# Reading an antibody interface with a KTSC domain protein

The starting design is an antibody Fv of 233 residues, and the prediction cannot place it reliably on its target, a KTSC domain-containing protein. All structures and binding effects described here come from computation, not experiment.

Target sequence: MPDIQSIERIISIEFSDIVEGTEIVHNKLRIFLKENSFVDIWFSEKIKGRYAYHWDRRNIDDKFYRYDNIPHKKWRSIKTYPHHFHNGSSRKEDTKESDISNDIAGVRRFFSFIKKKIEID

Starting design: VH: QVQLVQSGAEVKKPGASVKVSCKASGYTFTNYPINWVRQAPGQGLEWMGWISTNSNKPNYAQKVQGRVTMTADTSTSTAYMDLRSLRSDDTAVYYCARLTHLPKEWGMDVWGQGTTVTVSS VL: DIVMTQTPLSLSVTPGQPASISCKSSQSLLKGGGDNFLYWYLQKPGQPPQLLIYKASNRASGVPDRFSGSGSGTDFTLKISRVEAEDVGIYYCMQLSVEPYTFGQGTKVEIK

The predicted pose of the binder on its target:
């Protein structure tokens, strides 16, 4: 699993067009986006390989976009269990299959999705 | 105020080791990687690597790989650089510098005062 | 490794006159956001390096407006519009785009 400071550096260089700043609190990395939304990335200290990527866009389109591998009985039927994607809002949340992993490639895929979404809007 | 304070000058013989300390104050130590840069007399600056102050994981320049150990002690907010099997061409001023993650700045913005290491027979 | 090449290696300048320093990189430092990961440092006599310019053209906090950076890709320039006595020292360009991070050879600026 990649180091949080290594991820911070990669995101800040490779996605400098959308990143405003970053902050680390304990084992969580917060990335402030220029559009005035944020991304939280964390890796569990207690459960090896457990992670979440959370893009909070609720102040803009009332949605958030989250990839994690947190097991939950509700989502056992998803093909990629326990990996899953959340596409939700302040009032509603949907859960979908996830192909996002807990490595550099996964971080790049998540940020590529963000960049494409910002460009379409 | 943000500062990095380094340990004092060292005189060593070839084959010995030196350990330089770099104590941070005025900011959250675990949020900013510490880089090590050296400068031989009358020469330019040479990057040696960096230590993740979050995970204590080092990243070494290939040129010094195998002879250097970089560590971080979060309880004392202190980074260390240990250089082994010293040679006369290791004579230099050794600097620590933090790498920023604040909005709009990605650079080594705060440097220690430098530690002179002299290796002579 | 990205090689950073500075010219000239030495300048002797009359106070109040302009100075210009070139830095060329062996690979492009430009990233997808239009940012160039090129940095300028001044090392005054007896001091550690201090940041002057970040991302090719942005002045660091507290840096006088007589300092300006320009360029993109592989070619960069630092200009001092009116050199003052306090500007004496060695100027370095540095890239932060790819490890290992590398510096130019330095340009020594002196007052004549």
């Amino acid at each position: 699993m990649p180091d949080i400071q290594s991820i911070e550096r990669i995101i800040s260089i490779e996605f400098s067009d959308i990143v405003e700043g970053t902050e680390i609190v304990h084992n969580k990395l917060r990335i402030f986006l220029k559009e005035n939304s944020f991304v939280d990335i964390w890796f569990s200290e207690k459960i090896k390989g457990r992670y979440a990527y959370h893009w909070d866009r609720r102040n803009i389109d009332d949605k958030f976009y989250r990839y994690d591998n947190i097991p939950h009985k509700k989502w056992r039927s998803i093909k990629t269990y326990p990996h899953h994607f959340h596409n939700g809002s302040s009032r509603k949340e949907d859960t979908k299959e996830s192909d996002i992993s807990n490595d550099i490639a996964g971080v790049r895929r998540f940020f590529s999705f963000i960049k494409k979404k910002i460009e379409i809007d | 105020q943000v500062q990095l304070v380094q340990s004092g000058a060292e005189v060593k013989k070839p084959g010995a080791s030196v350990k330089v300390s770099c104590k941070a104050s005025g900011y959250t130590f675990t949020n900013y990687p510490i880089n090590w840069v050296r400068q031989a007399p009358g020469q330019g600056l040479e990057w040696m690597g960096w230590i993740s102050t979050n995970s204590n994981k080092p990243n070494y320049a290939q040129k010094v790989q195998g002879r250097v150990t970089m560590t971080a002690d979060t309880s004392t907010s202190t980074a260390y650089m240990d250089l082994r099997s010293l040679r006369s061409d290791d004579t230099a001023v050794y600097y620590c510098a933090r790498l920023t993650h604040l909005p709009k700045e990605w650079g080594m913005d705060v440097w220690g005062q430098g530690t002179t290491v002299t290796v002579s027979s | 490794d990205i090689v950073m090449t500075q010219t000239p290696l030495s300048l002797s300048v009359t106070p109040g006159q302009p100075a210009s320093i070139s830095c060329k990189s062996s690979q492009s430092l430009l990233k997808g956001g239009g940012d160039n990961f090129l940095y300028w440092y001044l090392q005054k006599p007896g001091q550690p390096p201090q940041l002057l310019i970040y991302k090719a053209s942005n002045r660091a906090s507290g840096v006088p407006d007589r300092f300006s950076g320009s360029g993109s890709g592989t070619d960069f320039t630092l200009k001092i519009s009116r050199v003052e006595a306090e500007d004496v020292g060695i100027y370095y360009c540095m890239q932060l785009s790819v490890e290992p991070y590398t510096f130019g050879q330095g340009t020594k600026v002196e007052i004549k």

Binder residues are marked VH or VL and numbered sequentially along each chain. Every mutant is built on, and compared with, the current lead, meaning the best design so far.

## CDR-H2 and the CDR3 loops

What does VH Ser55Glu do in CDR-H2, where the serine has no dependable contacts? The mutant comes out behind in the prediction. The longer, acidic side chain leaves the binding mode unresolved, so no contact explains the loss.

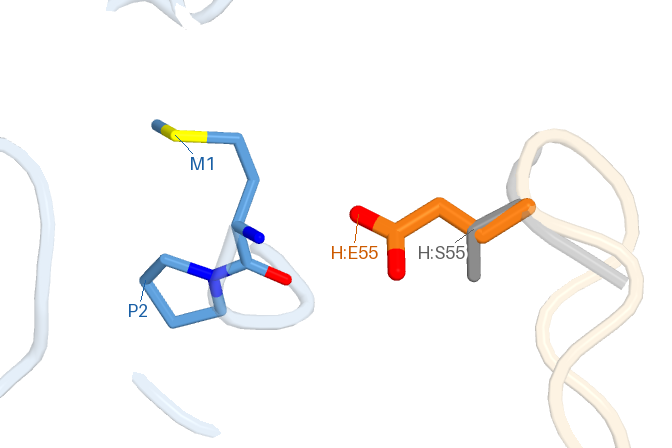
VH Ser55Glu is shown with the old side chain in gray, the new one in orange, and target Met1 and Pro2 in blue. The close-ups each come from a single predicted structure, whose polar contacts are dashed; the text counts only contacts that most of the models share.

How does VH Pro103Tyr/VL Glu99Arg fare, changing CDR-H3 and CDR-L3 residues whose partners are uncertain? The pair is computed to be unfavorable. The Fv still has no clear placement, and the two effects cannot be separated.

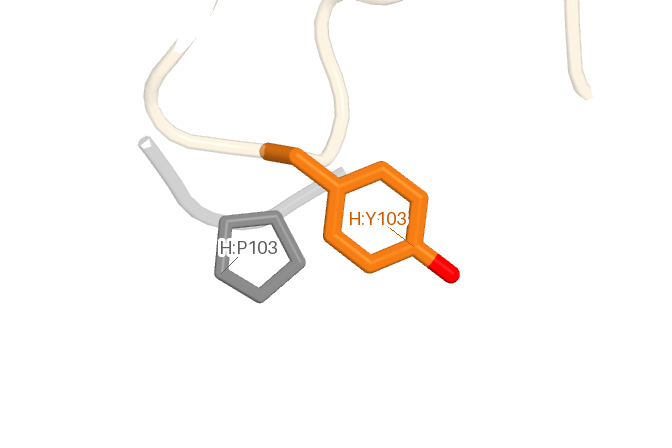
VH Pro103Tyr is shown, with no target residue near enough to draw.

What about VH His101Lys, replacing a CDR-H3 histidine with no assignable contacts? This mutant comes out ahead in the prediction and becomes the current lead. The Fv now adopts a defined pose, in which the lysine forms a salt bridge with target Glu8. Unlike histidine, lysine is almost always positively charged at neutral pH, which probably helps anchor the loop at this acidic spot on a target helix.

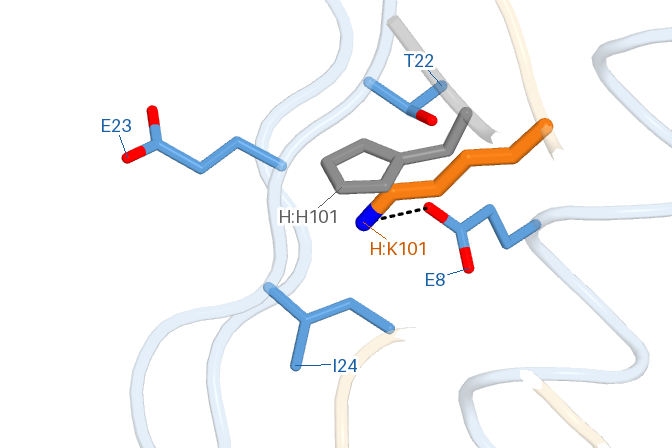
VH His101Lys appears with target Glu8, Thr22, Glu23 and Ile24.

## Around target Gln5 and Asp3

In the current lead, VH Asn31 in CDR-H1 grazes target Gln5 and Ile24, while VH Pro103 just reaches target Glu20. What follows from VH Asn31Tyr/Pro103Tyr? The mutant falls far behind in the prediction, and its placement becomes uncertain. The rings may not fit this arrangement, and losing proline may loosen CDR-H3.

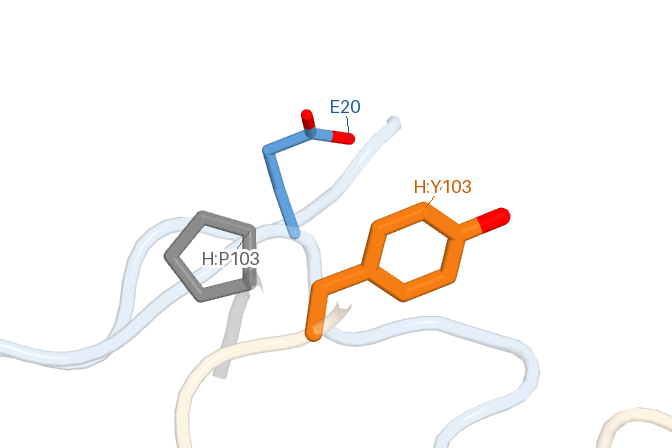
VH Pro103Tyr is drawn beside target Glu20.

VH Thr53 in CDR-H2 hydrogen-bonds to target Gln5 through both backbone and side chain, and VL Lys31 in CDR-L1 rests against target Ile13. How does VH Thr53Arg/VL Lys31Ala compare? It is computed to be strongly unfavorable, with no trustworthy pose. Arginine probably cannot reproduce threonine's short-range hydrogen bond, and alanine offers less packing surface than lysine. Either could be responsible.

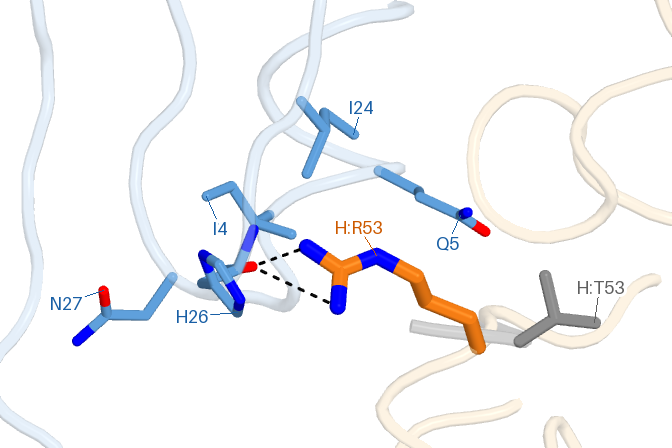
VH Thr53Arg is shown among target Ile4, Gln5, Ile24, His26 and Asn27.

What does VH Asn31Tyr do alone, given the asparagine's faint contact with target Gln5 and Ile24? It comes out far behind in the prediction. This edit is therefore enough to unsettle the current lead's pose. The sparse contacts do not reveal why, though a ring's fit may depend on how neighboring loops sit.

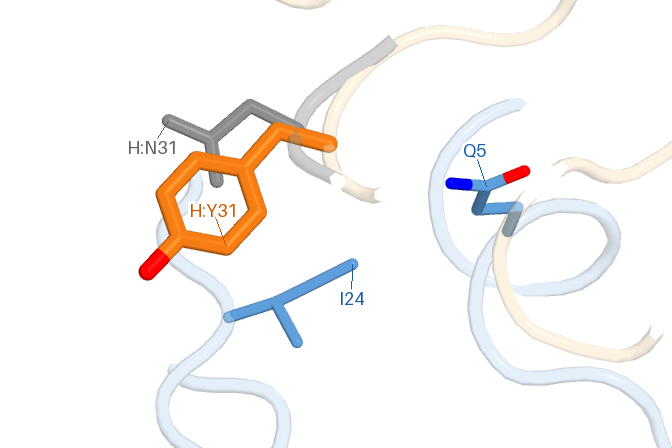
VH Asn31Tyr is drawn with target Gln5 and Ile24.

The backbone of VL Leu96 in CDR-L3 hydrogen-bonds to target Arg9. Where does VH Asn31Tyr/VL Leu96Met land, again replacing that lightly engaged asparagine? The prediction puts it far behind, without a settled binding mode. Flexible methionine does not rescue the tyrosine edit, and its own effect is unknown.

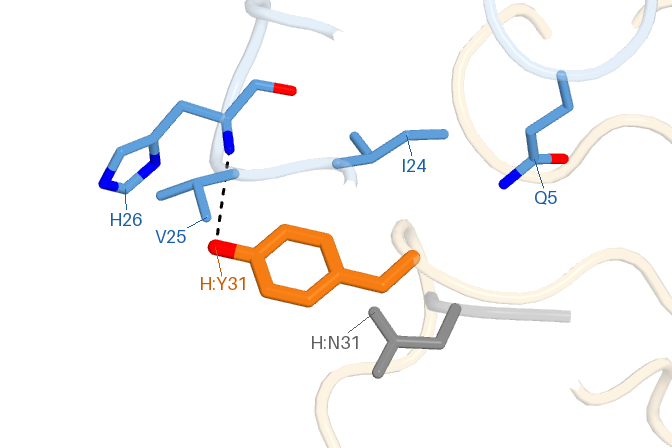
VH Asn31Tyr appears alongside target Gln5, Ile24, Val25 and His26.

VH Ser55 now hydrogen-bonds to target Asp3. What is the effect of VH Ser55Asp? The edit is computed to be very unfavorable, and no reliable contacts remain. A likely cause is that a hydroxyl donor gives way to a negative charge facing another carboxylate. The earlier glutamate result is consistent with this, although that comparison lacks a clear pose.

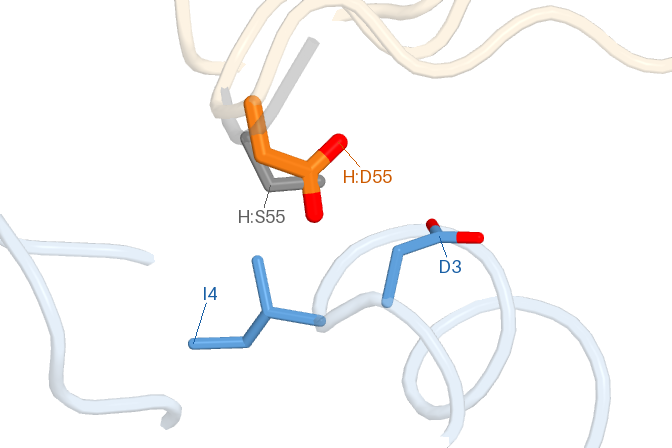
VH Ser55Asp is shown next to target Asp3 and Ile4.

VH Tyr32 in CDR-H1 only brushes target Gln5. How does VH Tyr32Ser turn out? It trails far behind in the prediction, which can no longer position the Fv with confidence. So slight a contact hardly explains this; the ring may instead support the binder's own loops.

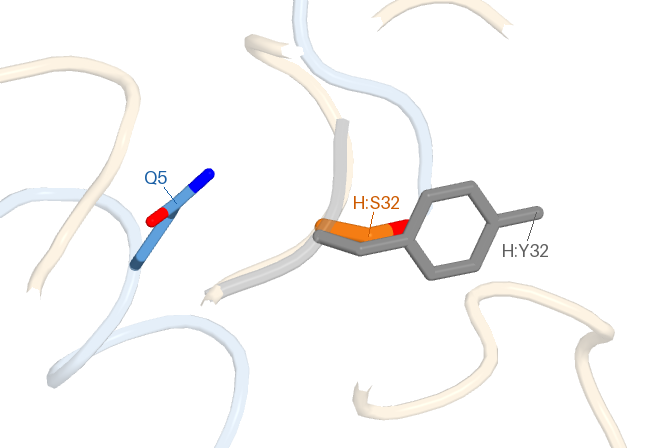
VH Tyr32Ser is drawn with target Gln5.

## Along the target helix and neighboring strand

VH Asn54 in CDR-H2 lies against target Ile4 and Gln5 and hydrogen-bonds to the backbone of target His26, while VH Lys101 pairs with target Glu8. What happens with VH Asn54Thr/Lys101Arg? The mutant comes out behind in the prediction, and its pose is doubtful. Branched threonine may miss the backbone bond, or arginine may fit differently despite keeping the charge.

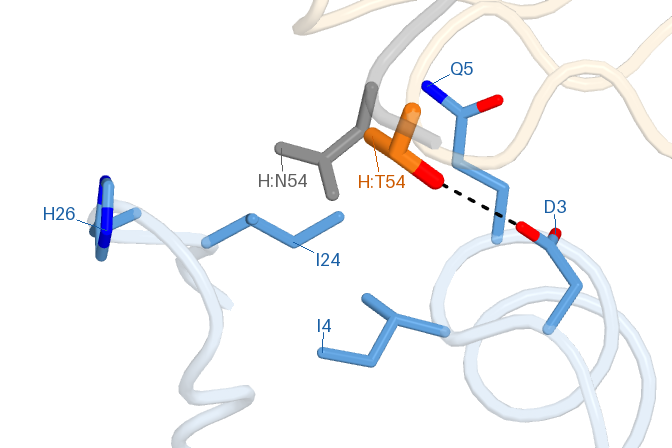
VH Asn54Thr appears with target Asp3, Ile4, Gln5, Ile24 and His26.

How does VH Asn31Glu/VL Leu96Met perform, replacing the asparagine near target Gln5 and Ile24 and the leucine whose backbone meets target Arg9? It is computed to be strongly unfavorable and yields no credible placement. Added negative charge may suit this acid-rich surface poorly, but neither edit is tested alone.

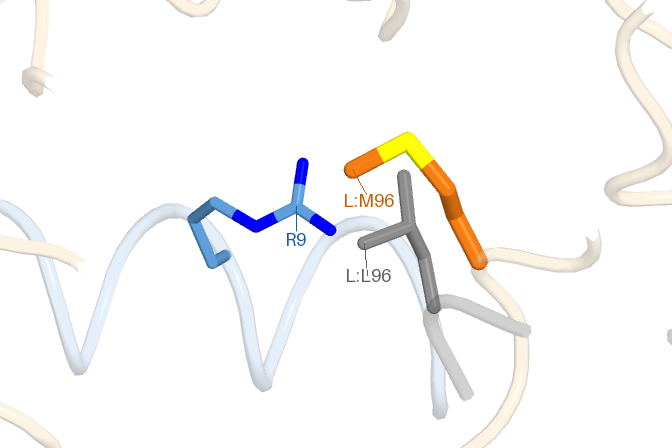
VL Leu96Met is shown beside target Arg9.

VH Asn59 in CDR-H2 hydrogen-bonds to target Ser6, and VH Leu102 in CDR-H3 nestles against target Ser12 and Val19. What comes of VH Asn59Asp/Leu102Lys? This mutant lands far behind in the prediction, with its contacts unresolved. Aspartate lacks asparagine's donor group, and lysine brings charge to a partly nonpolar contact, so both are plausible causes.

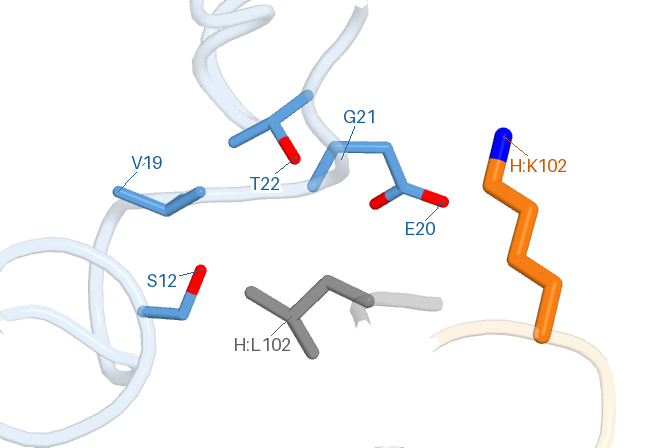
VH Leu102Lys is drawn with target Ser12, Val19, Glu20, Gly21 and Thr22.

VH Lys101 holds the salt bridge to target Glu8, and VH Leu102 touches target Ser12 and Val19. What does VH Lys101Phe/Leu102Arg do? It is computed to be favorable, and both edits pass into the current lead.

The phenylalanine lies across target Glu8, Arg9 and Ser12, while the arginine presses against target Glu23 and forms a salt bridge with it. Both make backbone-to-backbone hydrogen bonds with target Thr22. Elsewhere, VH Asn31 gains packing and a hydrogen bond with target Ile24, and VH Ser55 packs against target Asp3. In exchange, VH Asn54 loses its bond to target His26, and VH Ser52 and Lys57 stop packing against target Gln5 and Asp3, respectively. The pair probably works by covering the helix with a ring while moving the positive charge to the acidic strand, though neither edit can take sole credit.

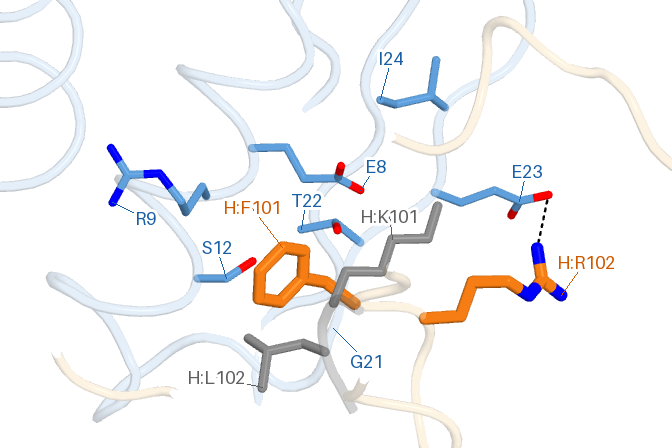
VH Lys101Phe/Leu102Arg is shown with target Glu8, Arg9, Ser12 and Gly21 through Ile24.

VH Asn31 now packs against target Ile24 and hydrogen-bonds to its backbone, and VH Asn54 contacts target Ile4 and Gln5. How does VH Asn31Tyr/Asn54Tyr compare? It comes out ahead in the prediction and becomes the current lead.

VH Tyr31 stretches along target Ile24, Val25 and His26, hydrogen-bonding to the histidine's backbone. VH Tyr54 keeps the contacts with target Ile4 and Gln5, reaches target Asn27 and hydrogen-bonds to target Glu45. VH Ser52 also regains its packing against target Gln5. Tyrosine's broad ring and polar tip plausibly suit this mixed surface. The contrast with the earlier VH Asn31Tyr mutants may reflect the remodelled CDR-H3, the second tyrosine, or both.

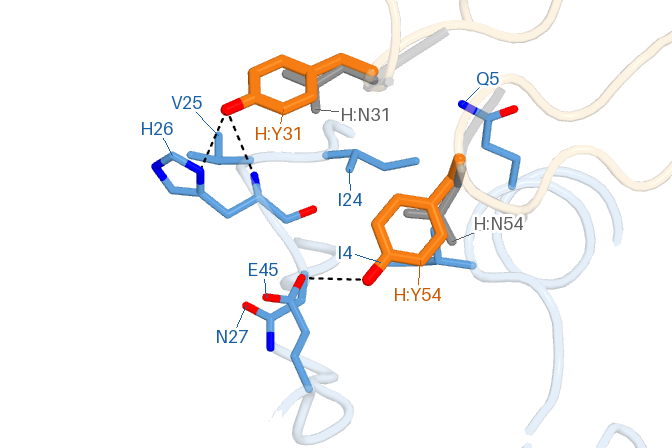
VH Asn31Tyr/Asn54Tyr appears with target Ile4, Gln5, Ile24 through Asn27, and Glu45.

## The whole interface

The best design overall carries VH Asn31Tyr/Asn54Tyr/His101Phe/Leu102Arg, with VL unchanged. It comes out far ahead of the start in the prediction, though confidence in its modelled interface is only moderate.

Final design: VH: QVQLVQSGAEVKKPGASVKVSCKASGYTFTYYPINWVRQAPGQGLEWMGWISTYSNKPNYAQKVQGRVTMTADTSTSTAYMDLRSLRSDDTAVYYCARLTFRPKEWGMDVWGQGTTVTVSS VL: DIVMTQTPLSLSVTPGQPASISCKSSQSLLKGGGDNFLYWYLQKPGQPPQLLIYKASNRASGVPDRFSGSGSGTDFTLKISRVEAEDVGIYYCMQLSVEPYTFGQGTKVEIK

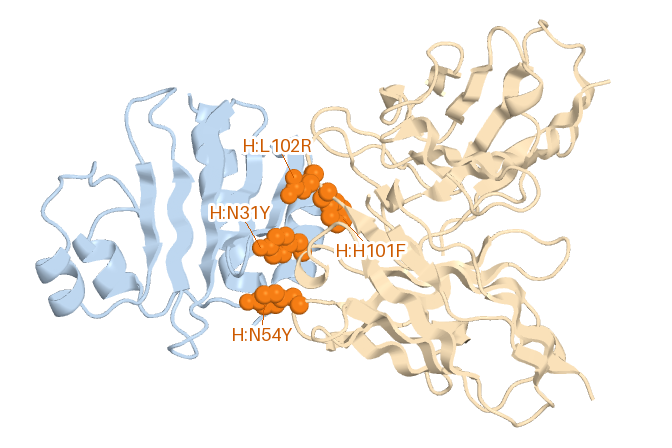
The final complex is shown with the target in pale blue, the binder in pale orange, and side chains that differ from the start as orange spheres.

The predictions favor a CDR-H3 that spans the target's helix and strand: an aromatic ring at VH 101 together with arginine at VH 102 facing target Glu23, and their backbones paired with target Thr22. Nearby, VH Pro103 covers target Glu20, Gly21 and Phe32. With that loop in place, the predictions also favor paired tyrosines at VH 31 and 54.

Small hydroxyl side chains at VH Ser52, Thr53 and Ser55 supply the modelled hydrogen bonds around target Asp3 and Gln5. VL Glu99 and Tyr101 hold target Arg9, VL Asp35 pairs with target Lys34, and VL Phe37 rests on target Ile13 and Ser16.

The computed results argue against an acid at VH 55, against shrinking VH Tyr32 to serine, and against adding VH Tyr31 without its accompanying edits. Arginine at VH 53, aspartate at VH 59 and tyrosine at VH 103 also merit caution, although each appears only in combination with another edit.